Q: The target is an anti-sigma factor antagonist from Phycisphaerae.

Target sequence: MWNPFARKEREQDDAAVGSVEAGSSSRPRGHAEIAEVEHIGATAVITLTVTELTGVEAAERLTELLDQLAAAGSMNFILDVQNVQHMDSACLGTLVKSFRALDSIGGRIALVNADRSVQYLFKLTKLDRVFPICVDVMTALNVIERAATRAAG

Starting minibinder: SDARKILKELYEDLRELARKLNKKVPKLLSSDDEEEREKIIEEFIEILNFIRDLKEELEEFLEDD

The two are predicted to dock like this:
């Protein structure tokens, strides 16, 4: 039903087009998305599509995504960072903010598919104690369940 | 909360890491290879700046709320 209304005949959408152009010269396609999202129960599996998770714009977009997923009911995040070669403190600060929010409801964040540079940075700084780095999504799900049980007890 | 305790431990660990890395910088300046020295210095400065910035992010979360 909604999908037919979304492309509900071209004649009724001139106001929406004007609104989009007022906000930006183009729709948020190709530049706005930093990730693809799948859901496994209350866990969002977030595959980052950027090679560098750096800078204020990336941190803001990541914040918007994580906040939106949490508001929609996701309790845990698994970040698939297979494409990510660099992260800066602003983007990690976003992950810390999200971790704090999820922890208040017993949720957790884990990373999967991290390359050597990301693994080195997390281990050097001990960020892997906050954000476990797992070999795959299934392992991360087990880690998240175990951490949630410990927090409850 | 559990998150506050975990993040406080992270903050203290980052502070100690920064201390250790700062102790190594003077020794690295004594290297006899100028190009290697410059490369190593740049890497250490980038790591130290990253640690400082992350500590500042954590301080915001560890302040009174």
């Amino acid at each position: 039903m909604w999908n037919p209304f979304a492309r509900k005949e071209r004649e009724q959408d001139d106001a929406a087009v004007g609104s989009v152009e007022a906000g930006s010269s183009s729709r948020p396609r190709g530049h706005a998305e930093i990730a693809e999202v799948e859901h496994i129960g209350a866990t969002a599996v977030i595959t980052l599509t950027v090679t560098e998770l750096t800078g204020v714009e990336a941190a803001e977009r990541l914040t918007e995504l994580l906040d939106q997923l949490a508001a929609a009911g996701s309790m845990n995040f698994i970040l698939d960072v297979q494409n990510v070669q660099h992260m800066d403190s602003a983007c990690l600060g976003t992950l810390v903010k999200s971790f704090r929010a999820l922890d208040s409801i017993g949720g957790r964040i884990a990373l999967v598919n991290a390359d050597r540079s990301v693994q080195y940075l997390f281990k050097l700084t001990k960020l892997d104690r906050v954000f476990p780095i797992c070999v795959d999504v299934m392992t991360a799900l087990n880690v998240i369940e175990r951490a949630a049980t410990r927090a409850a007890g | 909360s559990d998150a506050r305790k975990i993040l406080k431990e992270l903050y203290e660990d980052l502070r100690e890491l920064a201390r250790k890395l700062n102790k190594k910088v003077p020794k690295l300046l004594s290297s006899d290879d100028e190009e290697e020295r410059e490369k190593i210095i740049e890497e250490f400065i980038e790591i130290l700046n990253f640690i400082r910035d992350l500590k500042e992010e954590l301080e915001e979360f560890l302040e009174d709320d």

A: All structures and binding effects here are computed, and would need experiments to confirm them.

Q: What does F61I do to the binder?

A: Predicted affinity increases, and this variant becomes the baseline. On the binder's second helix, Ile61 keeps the contacts Phe61 had, packing against the target's Val96, Lys97 and Arg100 with a backbone hydrogen bond to Arg100. The smaller side chain may fit more comfortably, but the contacts alone don't explain the gain.

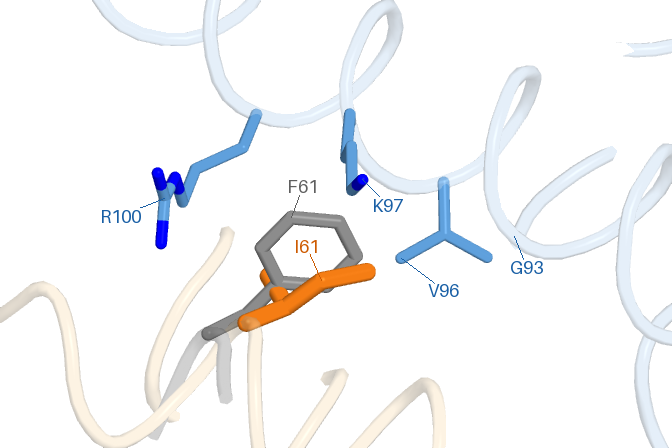
F61I beside target Val96, Lys97 and Arg100, with the old side chain gray, the new one orange and target residues blue. Dashes in these pictures mark polar contacts in a single prediction; the description keeps to bonds found in a majority of the models.

Q: What about R4D with F50I?

A: The pair scores below the baseline. Asp4, on the binder's first helix, gains a salt bridge to target Arg100 that Arg4 could not make. On the second helix, however, Phe50 lay against the target's Asp88, Ser89, Leu92, Leu121 and Thr125, while Ile50 only grazes Ser89 and Leu121. That lost packing probably outweighs the new charge pair.

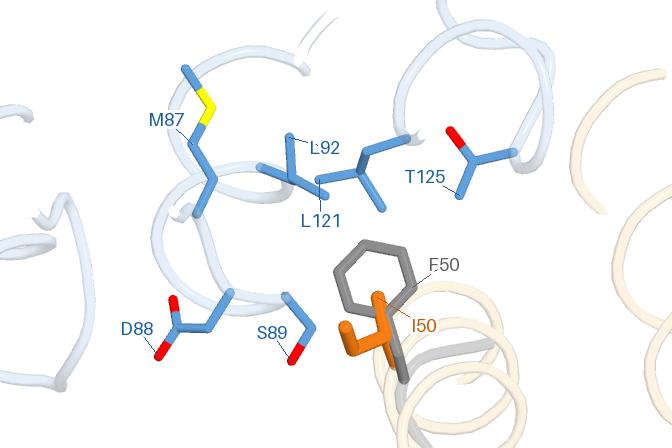
F50I near target Ser89, Leu92 and Leu121.

Q: How do L7A, I47V, F50S and L58K fare together?

A: Predicted affinity decreases sharply, and no reliable binding pose emerges. Binder Leu7 packed against target Val96, Phe99 and Val130, Leu58 against Val96, and Ile47 lightly met Leu124. Shrinking or charging these side chains while also removing the Phe50 ring plausibly strips away too much nonpolar surface, though no single edit can be blamed.

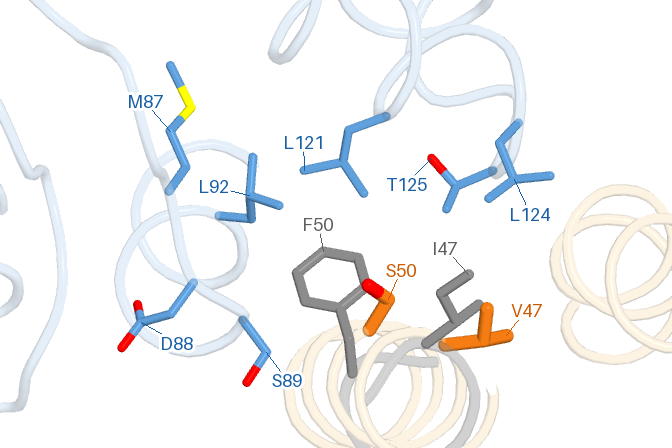
F50S and I47V laid onto the earlier pose, near target Leu92, Leu121 and Leu124.

Q: And D13I?

A: It scores far below the baseline, with no dependable placement on the target. Asp13, on the binder's first helix, formed salt bridges with target Lys126 and Arg129. Isoleucine cannot pair with either, which suggests that the negative charge matters here.

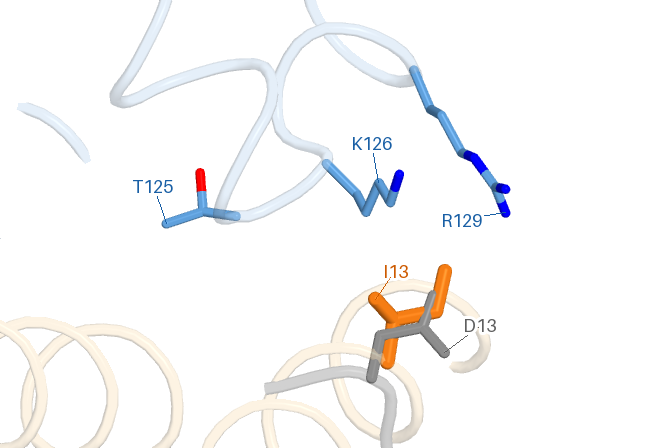
D13I beside target Lys126 and Arg129.

Q: What happens with D13E and L14H?

A: There is a large decrease in predicted affinity, and the pose is uncertain. Glutamate keeps the charge at binder position 13 but reaches farther. Histidine puts a polar ring where Leu14 rested on target Thr125. Either could disturb the fit.

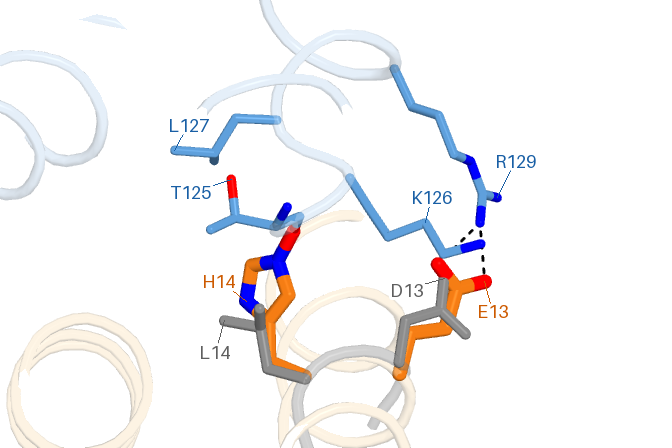
L14H and D13E near target Thr125, Lys126 and Arg129.

Q: And L14H alone?

A: This too scores far below the baseline and lacks a trustworthy pose. Histidine is enough to cause the drop, so the previous variant says little about D13E. The spot against target Thr125 seems to suit a nonpolar side chain like leucine.

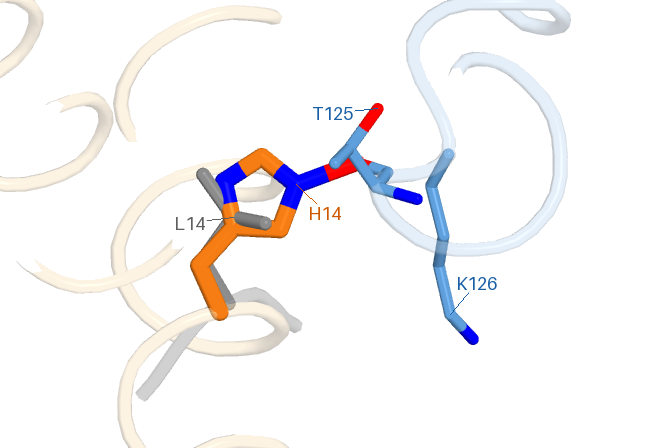
L14H beside target Thr125 and Lys126.

Q: What does F50V do?

A: Predicted affinity decreases steeply, leaving no convincing pose. Valine is hydrophobic, but probably too short to cover the target surface that the binder's ring spanned, from Asp88 and Leu92 to Leu121 and Thr125.

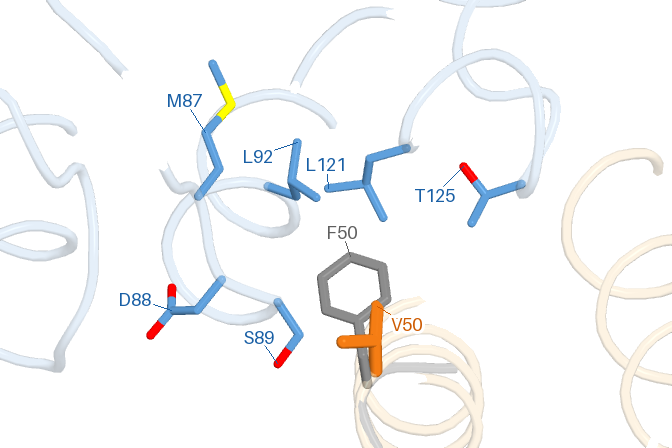
F50V laid onto the earlier pose, near target Asp88, Leu92 and Leu121.

Q: How about L7F?

A: The variant scores far below the baseline, and its placement is unresolved. Binder Leu7 sat among the target's Val96, Phe99 and Val130. Phenylalanine is also nonpolar, so the likely trouble is the bulk and shape of its rigid ring.

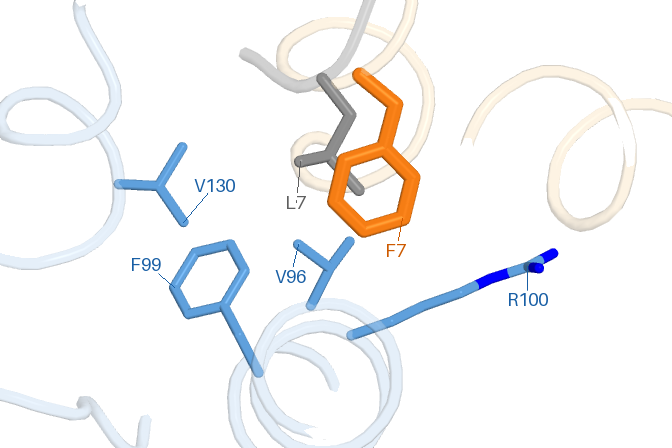
L7F among target Val96, Phe99 and Val130.

Q: What comes of F50I with E57I?

A: Predicted affinity is about unchanged, so the baseline stays. Of the ring's former partners, Ile50 packs only on target Leu121. Binder Glu57 lay against target Ser89, whereas Ile57 just brushes Ser89, Gly93 and Lys97. New contacts from binder Asp53 to Ser89 and Ile47 to Leu124 may compensate, although Asp13 loses its salt bridge to Lys126.

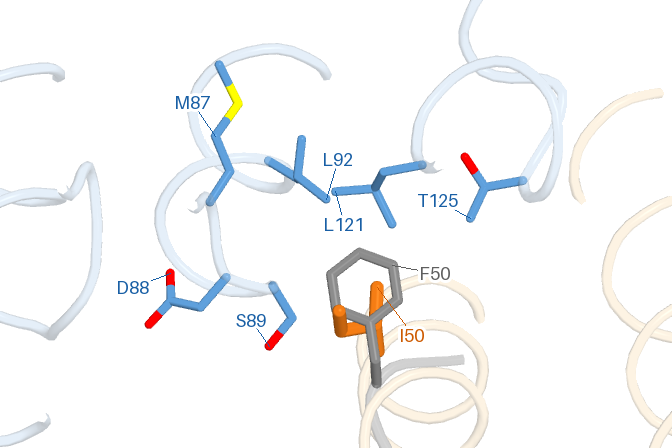
F50I near target Ser89, Leu121 and Thr125.

Q: What about D2R, A3F, L54E and E57T?

A: Together they score far below the baseline, without a credible pose. Arg2 removes a like-charge pairing with target Asp103, but Phe3 adds bulk where binder Ala3 tucked against Phe99, Arg100 and Asp103. Glu54 puts a charge where leucine met target Leu127, and Thr57 shortens the side chain beside Ser89. Crowding and a buried charge are both possible causes.

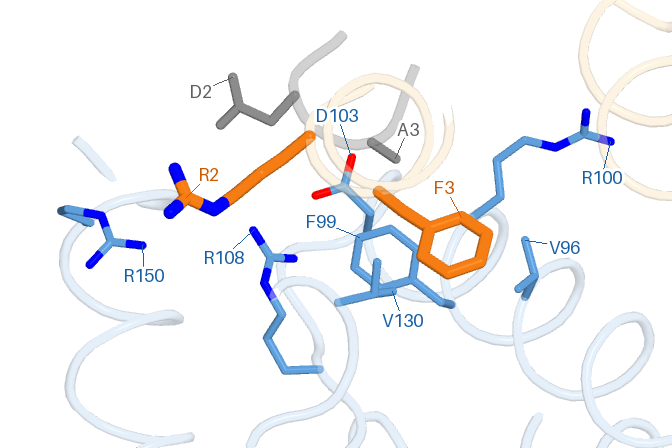
A3F and D2R laid onto the earlier pose, near target Phe99, Arg100 and Asp103.

Q: And D2L, L14E, F50M and D53L?

A: Predicted affinity decreases greatly, and the complex cannot be modelled with confidence. The binder's Asp2 and Asp53 made little useful contact. Suspicion falls more on charging Leu14, which faced target Thr125, and trading the broad Phe50 ring for a flexible chain, but the effects are not separated.

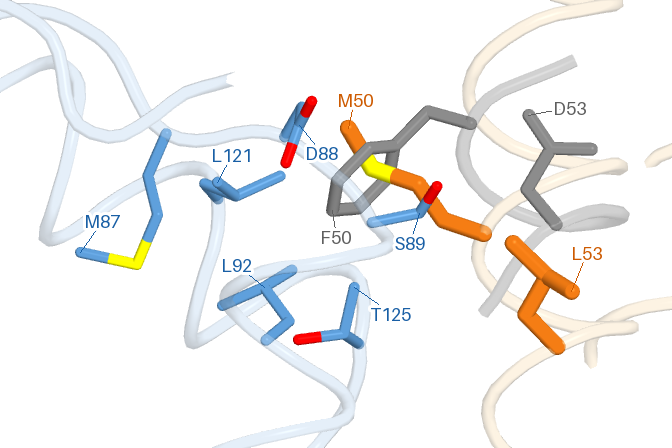
F50M and D53L near target Ser89, Leu92 and Leu121.

Q: What does F50I do by itself?

A: It scores below the baseline. Ile50 again packs only against target Leu121, and binder Asp13 loses its bridge to Lys126. The Asp53 hydrogen bond to target Ser89 and the Ile47 contact with Leu124 appear here too, so they cannot explain the earlier tie. That comparison suggests E57I offset the loss, for reasons the contacts leave unclear.

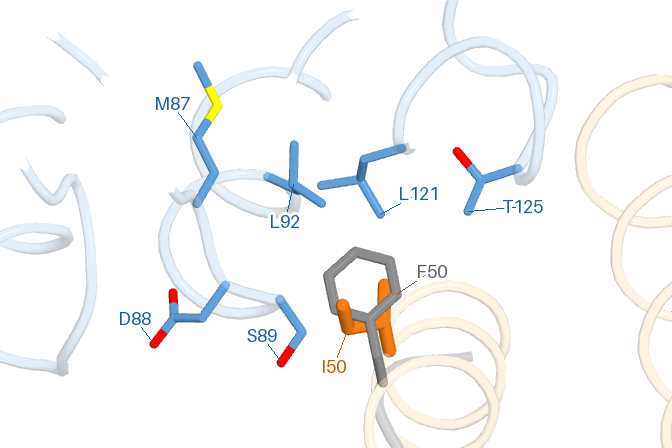
F50I beside target Leu92, Leu121 and Thr125.

Q: How do A3G and L54R fare?

A: They score far below the baseline, and no pose is well supported. Glycine removes the binder methyl group that met target Phe99, Arg100 and Asp103, and tends to loosen helices. Arginine brings a charge to the nonpolar contact with target Leu127. Both could contribute.

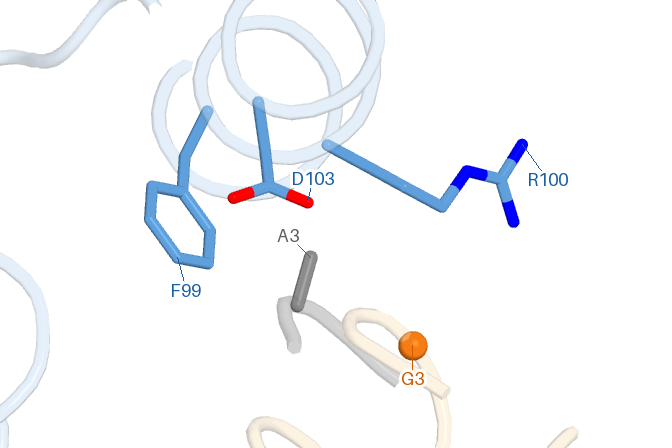
A3G laid onto the earlier pose, beside target Phe99, Arg100 and Asp103.

Q: What about A3L, D13E, L17D and E57T?

A: Predicted affinity decreases by a wide margin, with the binder's position in doubt. The edits enlarge Ala3 beside target Phe99, lengthen the acid facing Lys126 and Arg129, replace the leucine against Leu124 with a charge, and shorten Glu57 beside Ser89. The responsible edit cannot be picked out.

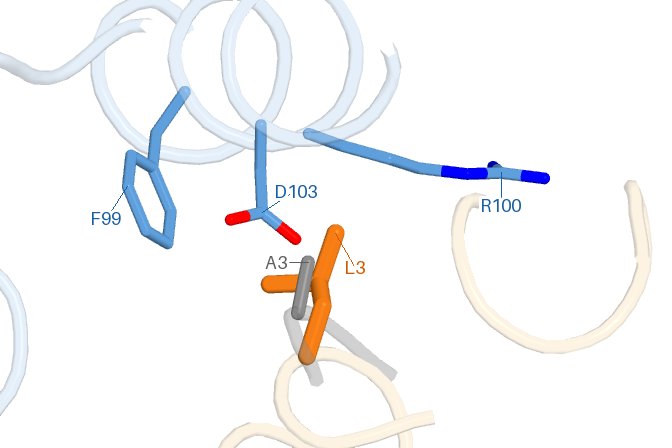
A3L near target Phe99, Arg100 and Asp103.

Q: And I6G with L17M?

A: This variant scores far below the baseline and has no reliable pose. Binder Ile6 only skimmed target Phe99 and Val130, so glycine may do more harm by destabilizing the first helix than by losing contact. Methionine could also fit target Leu124 less well than Leu17 did.

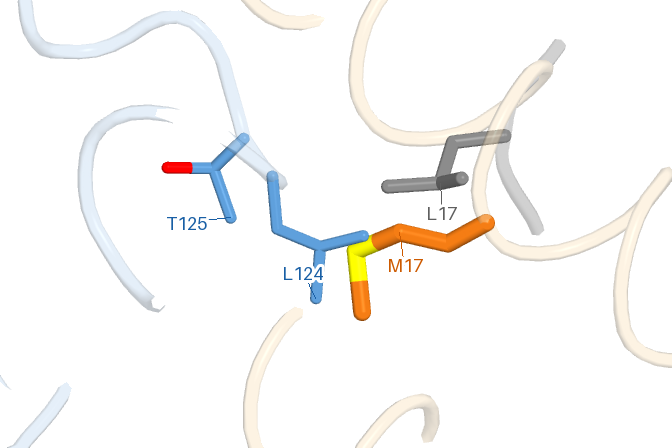
L17M laid onto the earlier pose, beside target Leu124 and Thr125.

Q: What do D32A and E46M do?

A: Predicted affinity increases, and both edits carry into a new baseline. Binder position 32 lies in a loop and has no lasting target contact before or after. Glu46, on the second helix, had none either, but Met46 packs against Phe5 near the target's N-terminus. This nonpolar contact may help, though neither edit appears alone.

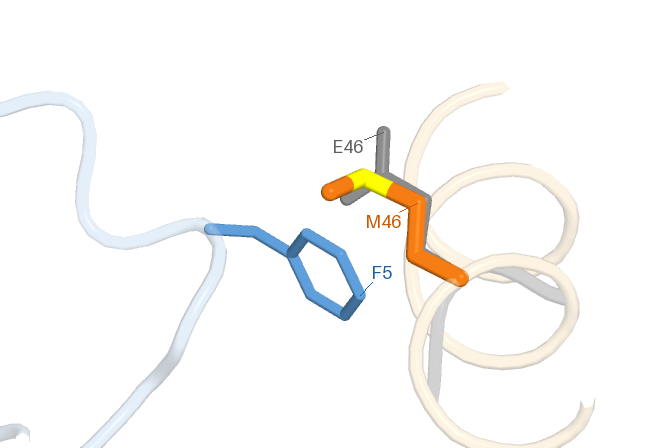
E46M near target Phe5, with the old binder laid onto the new pose.

Q: What happens with F50I and D65N?

A: They score far below the new baseline. Ile50 keeps target Leu121 but gives up Asp88, Ser89 and Leu92. The binder's terminal residue 65 only grazes target Arg100 either way, though asparagine loses the complementary side-chain charge. A new salt bridge from binder Glu57 to target Lys97 does not appear to make up for the lost packing.

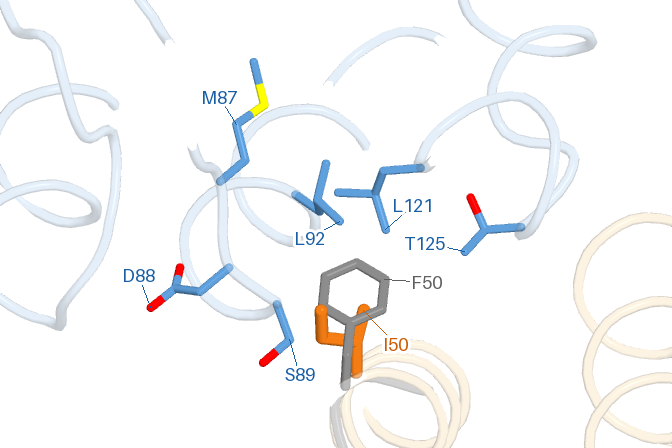
F50I near target Asp88, Ser89, Leu92 and Leu121.

Q: How about R4D, L17D, L54F and E59I?

A: This set scores above the baseline and replaces it. Binder Leu54 packed only on target Leu127, while Phe54 also reaches Leu92, Val96 and Thr125 and makes a backbone hydrogen bond with Ser89. Asp4 gains a salt bridge to target Arg100, and Asp17 trades packing on Leu124 and Thr125 for a bridge to Lys126. Position 59 stays out of steady contact.

Fuller packing and matched charges probably share the credit. R4D and L17D each appeared in a lower-scoring variant, which shows how little a combination reveals about its members.

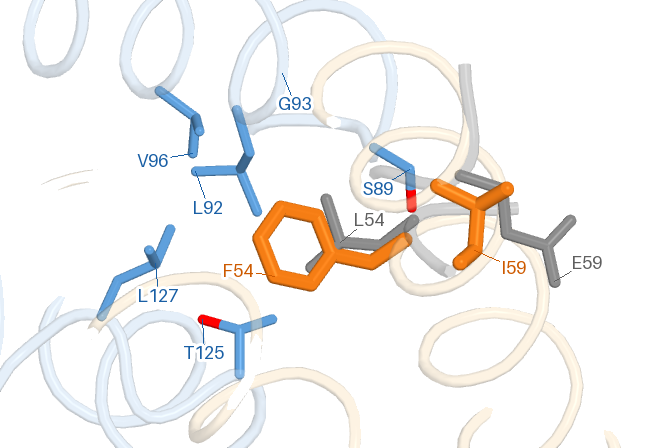
L54F and E59I, shown with target Leu92, Val96, Thr125 and Leu127.

Q: What does A3L do alone?

A: The variant scores level with the baseline and is not kept. Leu3 packs against target Phe99, Arg100 and Asp103 as alanine did, but loses the backbone hydrogen bond to Asp103. Gains and losses elsewhere may cancel: binder Phe44 meets target Met1, for example, while Leu7 leaves Phe99.

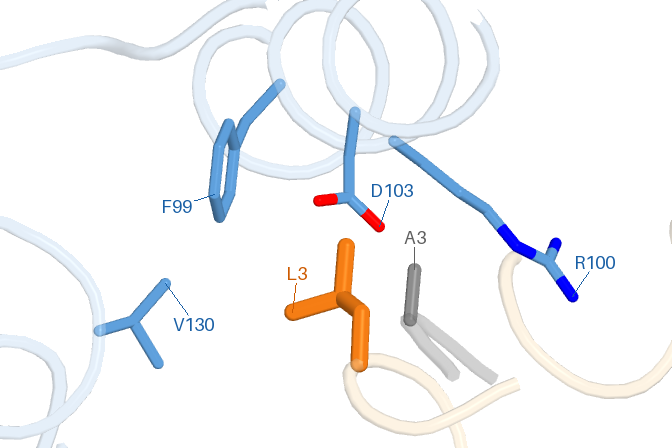
A3L beside target Phe99, Arg100 and Asp103.

Q: Which design comes out best overall?

A: The one carrying R4D, L17D, D32A, E46M, L54F, E59I and F61I. It scores far above the start in predicted affinity, with a confidently modelled interface.

Final sequence: SDADKILKELYEDLREDARKLNKKVPKLLSSADEEEREKIIEEFIMILNFIRDFKEELIEILEDD

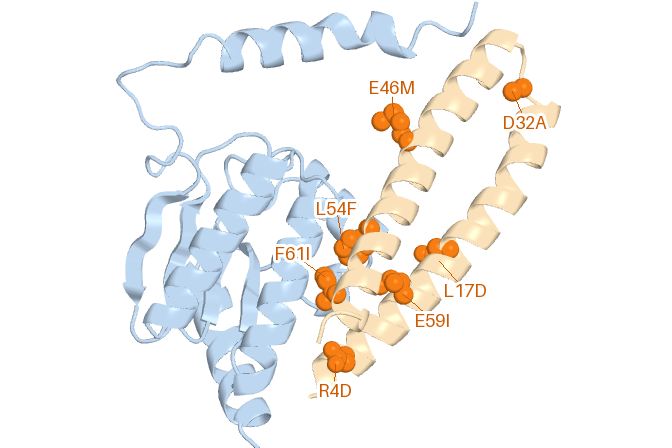
The final complex, with the target pale blue, the binder pale orange and side chains that differ from the start as orange spheres.

Q: What does this target want from a binder?

A: The predictions favor a nonpolar core flanked by acidic residues. On the binder's second helix, Phe50 and Phe54 cover the target surface around Leu92, Leu121, Thr125 and Leu127, while Leu58 and Ile61 meet Val96. On the first helix, leucine suits position 7 against target Val96 and Phe99, and position 14 against Thr125. Position 3 accepts alanine or leucine. Met46 is less certain, since its contact with target Phe5 does not persist in the final model.

Around that core, binder Asp13 and Asp17 pair with target Arg129 and Lys126, and Asp4 and Asp65 with Arg100. Of these acids, only Asp13 has support from a single edit.

The predictions argue against shrinking the binder's Phe50, putting a ring at 7, placing histidine at 14 or removing the charge at 13. More tentatively, because the evidence comes from combinations, they disfavor glycine in the first helix and charges at 14, 54 or 58.